# Side-chain changes in a minibinder against lectoxin-Thr1-like

The target is a C-type lectin from Diadema, lectoxin-Thr1-like, possibly a single domain of it. The binder has 87 residues.

Target: MGRYFAVIFILAACTVQWCASSSCCETFWMQRGSFCYRVIGSPLNWLDAGTACRNYGGELASIQDGAENTFVYDLWRTQTRSPSGGFWIGLNDVSNENNFAYSDGTAYDYQHWAPGEPNNDDNEDCIHLWKNTKEWNDRECSSELAYVCKMALE

Starting binder: KKRKLSPAKLQKMLAALEAFFAKVKAGTATTDDADDNYEDIKEVFLQYPEVAKKYLSPGDIKFLLTVLLNSPRAADVAAKIVEKMAQ

The site combines loops and strands. Binder helix 1 lies against target Trp130 and the acidic Glu117 and Asp138. Helix 2 presents acidic side chains to target Arg81, Ser84 and Arg139, while a binder loop reaches target Pro43 and Glu144. All structures and binding effects here are computed rather than measured, so they may be mistaken.

Each trial is compared with the baseline, the best design so far.

## Trial 1: E39D

E39D gives a large predicted loss and is dropped. In helix 2, binder Glu39 rests against target Ser143, Glu144 and Leu145 and hydrogen-bonds to the Glu144 backbone. Aspartate keeps the charge but is one carbon shorter, so it may not reach.

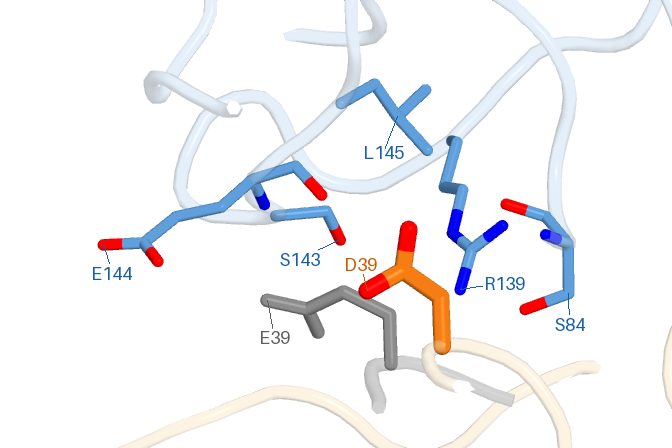
E39D near target Ser143, Glu144 and Leu145, with the old side chain gray, the new one orange and target residues blue. The close-ups each come from a single predicted structure, whose polar contacts are dashed; the text counts only contacts that most of the models share.

## Trial 2: K12R

With K12R, the modelled interaction gets much stronger. Binder Lys12, in helix 1, touches target Ala114 and Trp130. Arginine keeps both contacts and adds a hydrogen bond to the backbone of target Pro115 and a salt bridge to target Glu117. Its longer, branched tip probably lets it serve several partners at once. Nearby, binder Lys9 loses some contacts and binder Leu17 meets target Ser84. K12R joins the baseline.

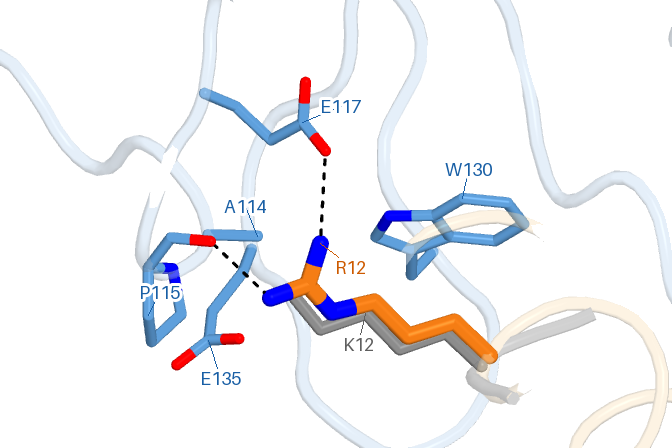
K12R beside target Ala114, Pro115, Glu117 and Trp130.

## Trial 3: E39N

E39N is expected to hurt badly and is set aside. Asparagine lacks both the charge and the length of binder Glu39. Neutralizing this position should ease repulsion from target Glu144, but any relief seems outweighed, perhaps by losing the bond to that residue's backbone.

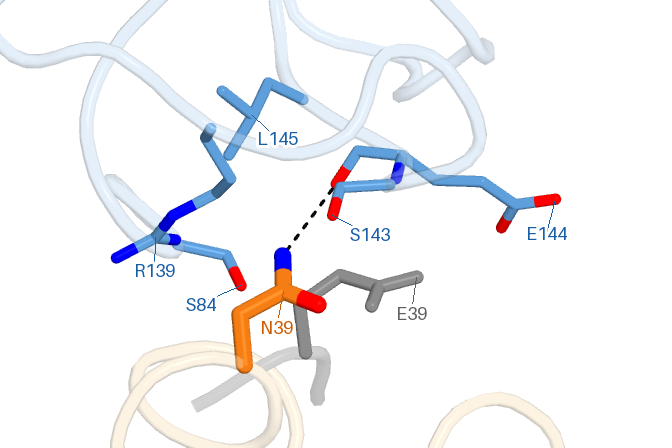
E39N with target Arg139, Ser143 and Glu144.

## Trial 4: R3G

R3G leaves predicted binding about the same, so the baseline keeps arginine. Binder Arg3, in the N-terminal loop, forms salt bridges with target Asp121 and Asp122. Glycine makes no lasting contact, though binder Lys2 now touches target Glu140. Salt bridges on a flexible tail often contribute little, which may apply here.

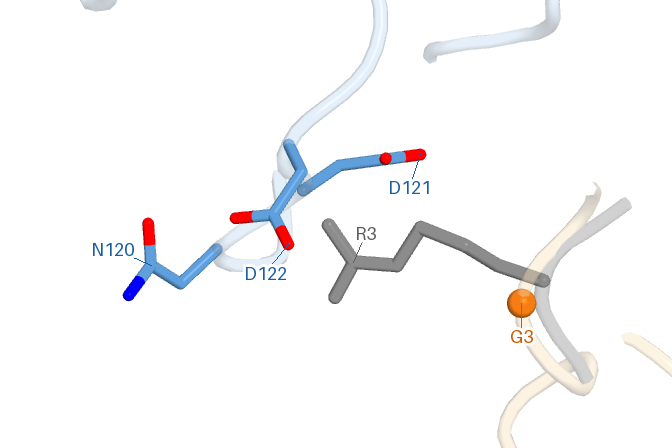
R3G near target Asp121 and Asp122.

## Trial 5: R12F and R73H

Together, R12F and R73H bring a large predicted loss, and neither is kept. Phenylalanine cannot reproduce the polar bonds from binder Arg12 to target Pro115 and Glu117. Histidine, short and mostly neutral, is a poor substitute in the salt bridge from binder loop residue Arg73 to target Glu144. Either change could be responsible.

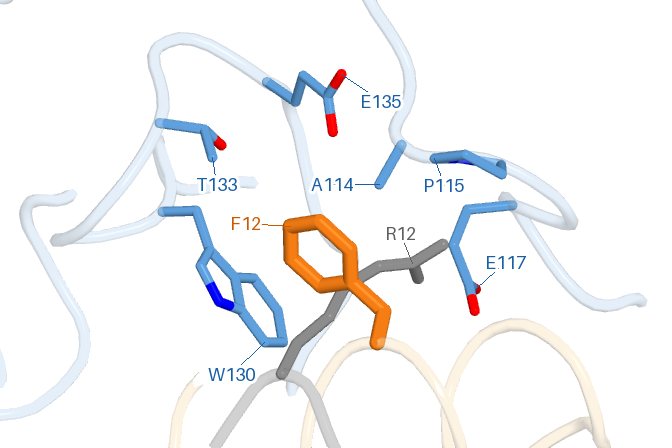
R12F among target Pro115, Glu117 and Trp130.

## Trial 6: R12V and D40L

The modelled interaction gets far weaker with R12V and D40L, and the baseline stands. Binder Asp40, in helix 2, hydrogen-bonds to target Ser84 and the Gly85 backbone and pairs with target Arg139. Leucine can form none of these bonds, and valine cannot replace those of binder Arg12. Both changes plausibly leave polar partners unsatisfied.

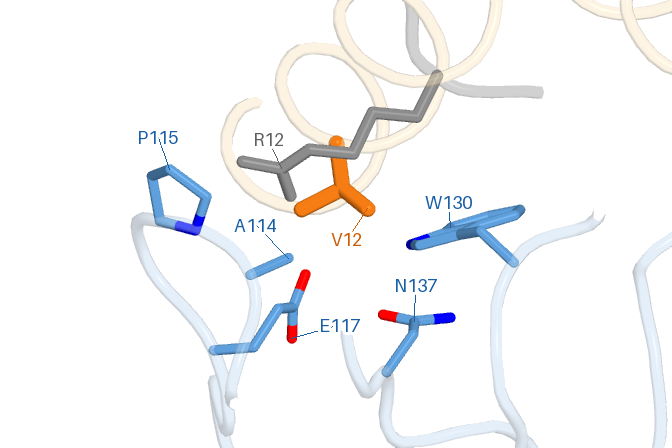
R12V facing target Pro115, Glu117 and Trp130.

## Trial 7: N37F and R73K

N37F with R73K is expected to hurt greatly, so both are discarded. Binder Asn37, in helix 2, hydrogen-bonds to target Ser84, which a bulky phenyl ring cannot do. Lysine at binder position 73 keeps the charge facing target Glu144 but shortens its reach. This trial cannot separate the two effects.

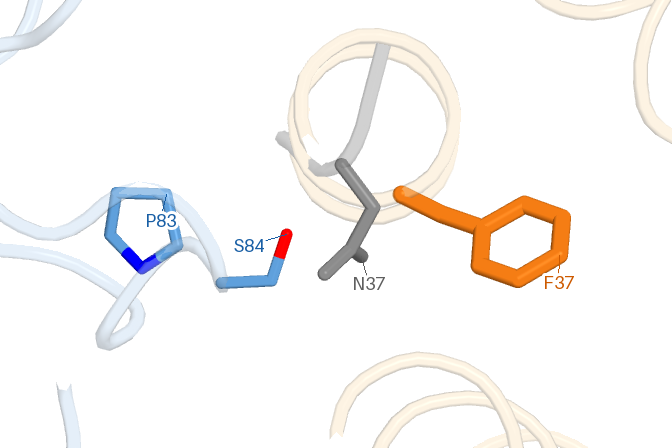
N37F, overlaid on the baseline pose, near target Pro83 and Ser84.

## Trial 8: K9R and R73A

A large predicted loss follows K9R and R73A, leaving the baseline as it is. Binder Lys9, in helix 1, bridges target Glu117 and Asp138 and hydrogen-bonds to target Asn119. Arginine may fit that cluster poorly, while alanine removes the charge that binder Arg73 offers target Glu144.

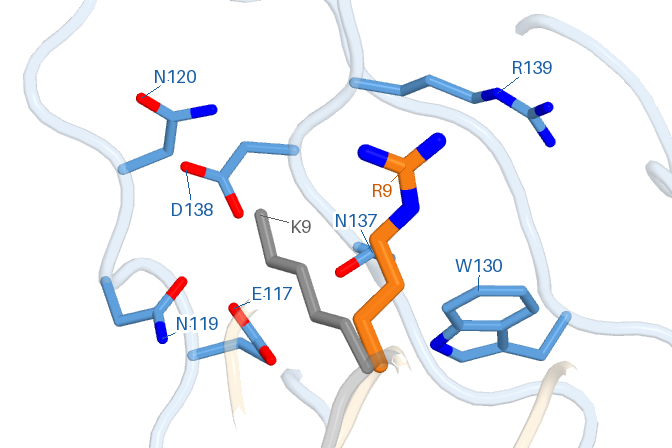
K9R, overlaid on the baseline pose, among target Glu117, Asn119 and Asp138.

## Trial 9: M13I and D36G

M13I and D36G make the modelled interaction much weaker and are dropped. Binder Met13, in helix 1, lies against target Trp130, where the stiffer, branched isoleucine may sit less easily. Binder Asp36 pairs with target Arg81 and touches target Pro83. Glycine removes that side chain and may also loosen helix 2.

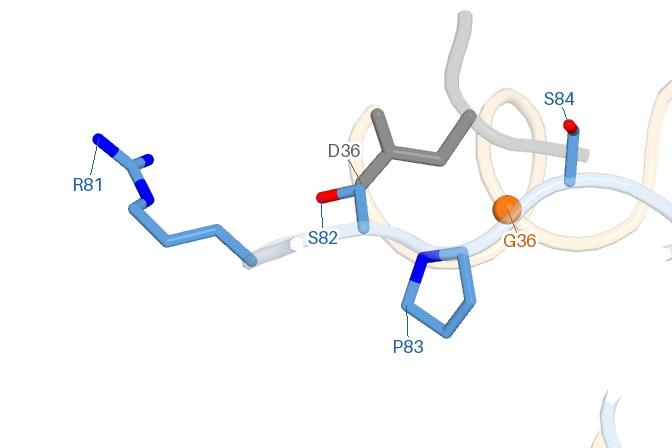
D36G beside target Arg81, Pro83 and Ser84.

## Trial 10: E39R

E39R produces a large predicted loss, so glutamate stays. A positive charge looks attractive next to target Glu144, but arginine is bulkier, and target Arg139 is also nearby. Since aspartate and asparagine fare poorly too, the fit against target Ser143 and Glu144 may depend on glutamate's particular length and hydrogen bonding.

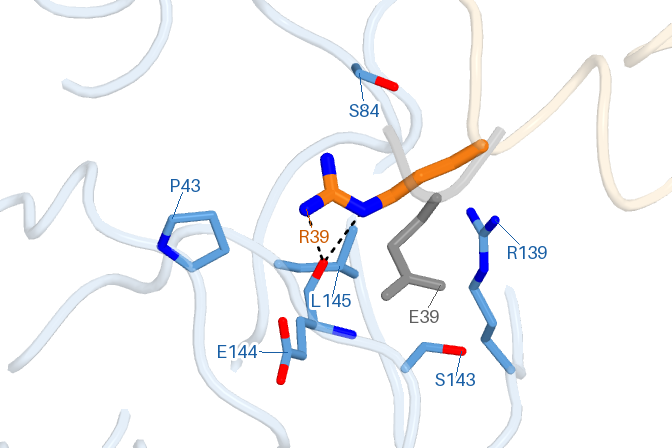
E39R near target Arg139, Ser143 and Glu144.

## Trial 11: L17F

L17F is expected to hurt severely and is not kept. Binder Leu17, in helix 1, touches only target Ser84. An aromatic ring might crowd that loop or disturb the binder's own packing, but this modest contact does not explain so large an effect.

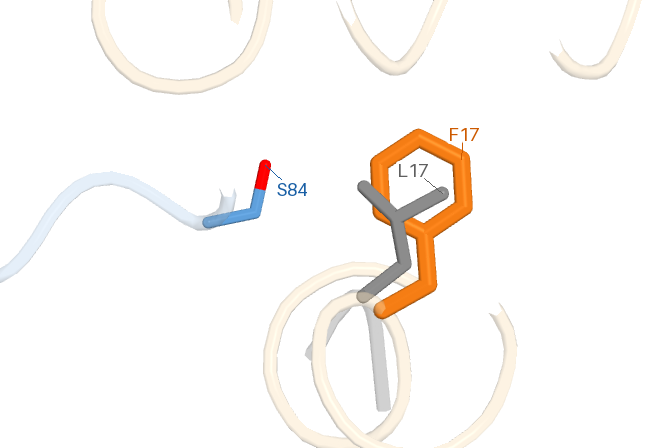
L17F, overlaid on the baseline pose, next to target Ser84.

## Trial 12: K9R and D36W

Combining K9R with D36W sharply weakens the modelled interaction, and the baseline holds. Tryptophan puts a large neutral ring where binder Asp36 pairs with target Arg81. Arginine again replaces the lysine between target Glu117 and Asp138, but the accompanying change obscures its share.

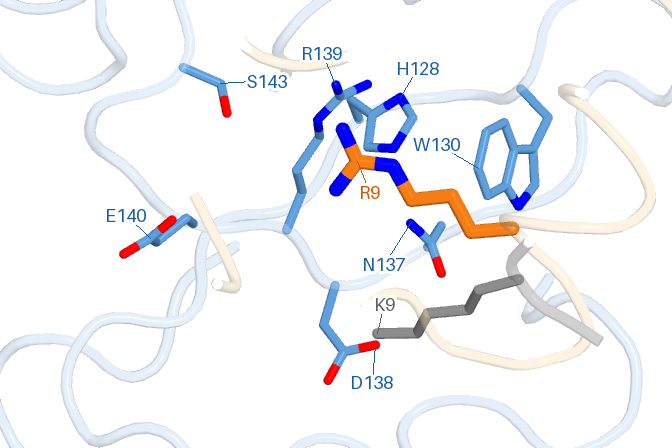
K9R, overlaid on the baseline pose, near target Trp130, Asn137 and Asp138.

## Trial 13: R73K

On its own, R73K gives a large predicted loss and is rejected. Binder Arg73 leans on target Pro43 while pairing with target Glu144. Lysine has the same charge, so arginine's reach and flat tip probably matter. This change could account for trial 7, leaving the effect of N37F unknown.

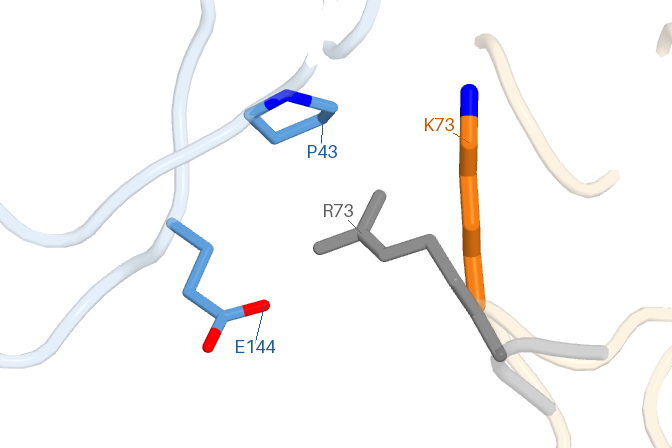
R73K with target Pro43 and Glu144.

## Trial 14: K9H and A16K

K9H and A16K together are expected to hurt considerably, and neither carries forward. Histidine is probably too short and too weakly charged to bridge target Glu117 and Asp138 as binder Lys9 does. In helix 1, binder Ala16 sits against target Ser84, where a long lysine may lack room.

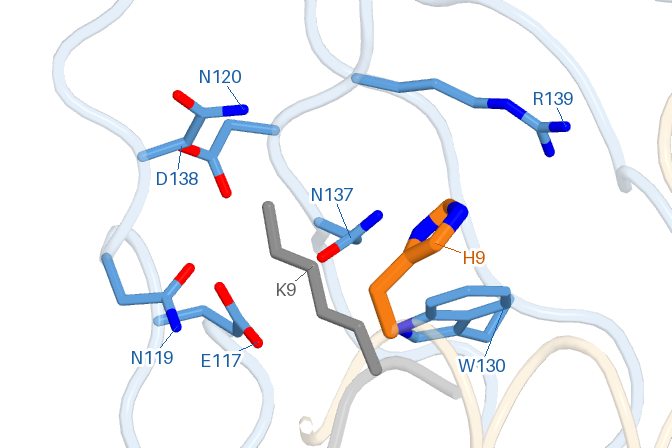
K9H, overlaid on the baseline pose, among target Glu117, Asn119 and Asp138.

## Trial 15: D35E and E43D

D35E and E43D yield a predicted gain, and both enter the baseline. Neither helix 2 position has a steady target contact beforehand. Afterwards, binder Asp43 forms a salt bridge with target Arg139, while binder Glu35 only grazes target Pro43. Other contacts shift too, with binder Lys1 engaging target Asp122 and Asn123. The bridge to Arg139 is a plausible cause, although neither change is tested alone.

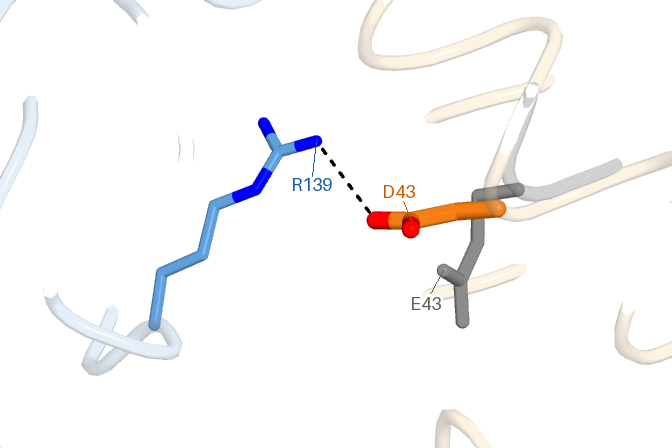
E43D beside target Arg139.

## Trial 16: A16W and D32Q

Under A16W and D32Q, the modelled interaction becomes far weaker, so both are dropped. Binder Ala16 now nestles against target Ser84 and Lys131, a space probably too small for tryptophan. In helix 2, glutamine removes the charge that pairs binder Asp32 with target Arg81.

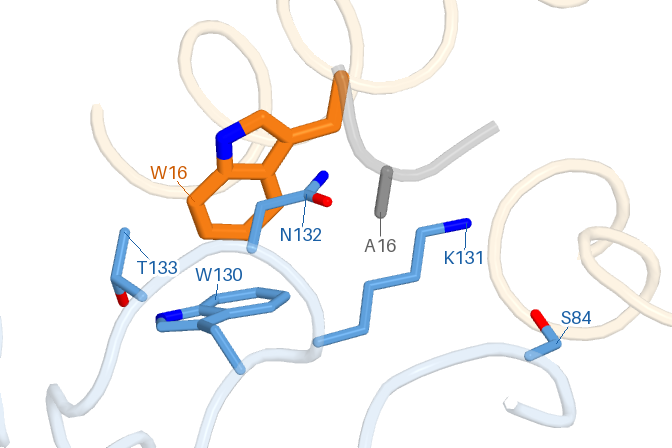
A16W near target Ser84, Trp130 and Lys131.

## Trial 17: K9R

K9R alone causes a large predicted loss, and lysine stays. Binder Lys9 lies along target Trp130 and bonds with target Glu117, Asn137 and Asp138. Its compact charged tip seems to fit where arginine's broad one does not, which may also contribute to trials 8 and 12. The same substitution is expected to help at position 12, so even a conservative change depends on its surroundings.

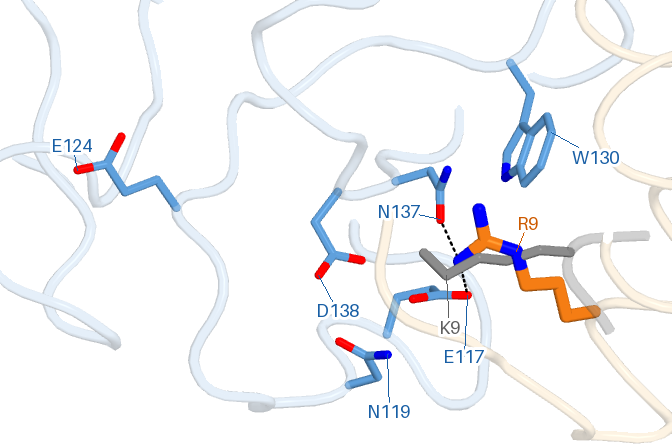
K9R among target Glu117, Trp130, Asn137 and Asp138.

## The resulting design

The best design carries K12R, D35E and E43D. Its interface is confidently modelled, with a large predicted gain over the start.

Final binder: KKRKLSPAKLQRMLAALEAFFAKVKAGTATTDDAEDNYEDIKDVFLQYPEVAKKYLSPGDIKFLLTVLLNSPRAADVAAKIVEKMAQ

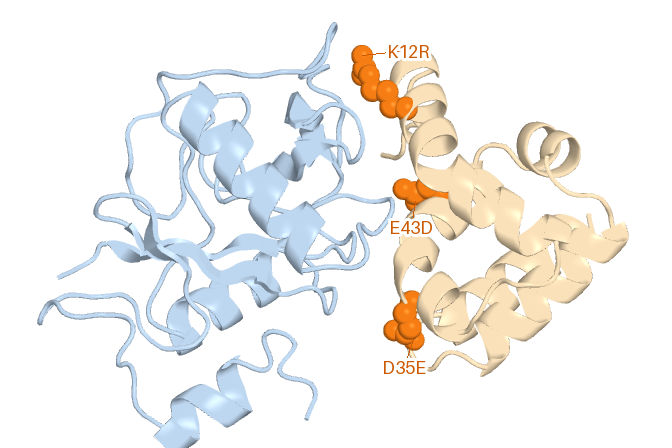
The whole complex, with the target pale blue, the binder pale orange and the K12R, D35E and E43D side chains as orange spheres.

## What this target wants from a binder

None of the variants with large predicted losses settles into a reliable bound arrangement, so their lessons are inferred from baseline contacts.

On binder helix 1, the predictions favor lysine at 9 and arginine at 12, both facing target Glu117 and Trp130, and leucine over phenylalanine at 17. On helix 2, they favor glutamate at 39, and in the binder loop, arginine at 73.

Evidence from paired changes is less direct. It supports binder Met13 and a small Ala16, Asp32 and Asp36 toward target Arg81, binder Asn37 toward target Ser84, and binder Asp40 and Asp43 toward target Arg139. Binder Arg3 appears dispensable.

The predictions argue against adding bulk around target Ser84, stripping acids from helix 2, or treating side chains of equal charge as interchangeable.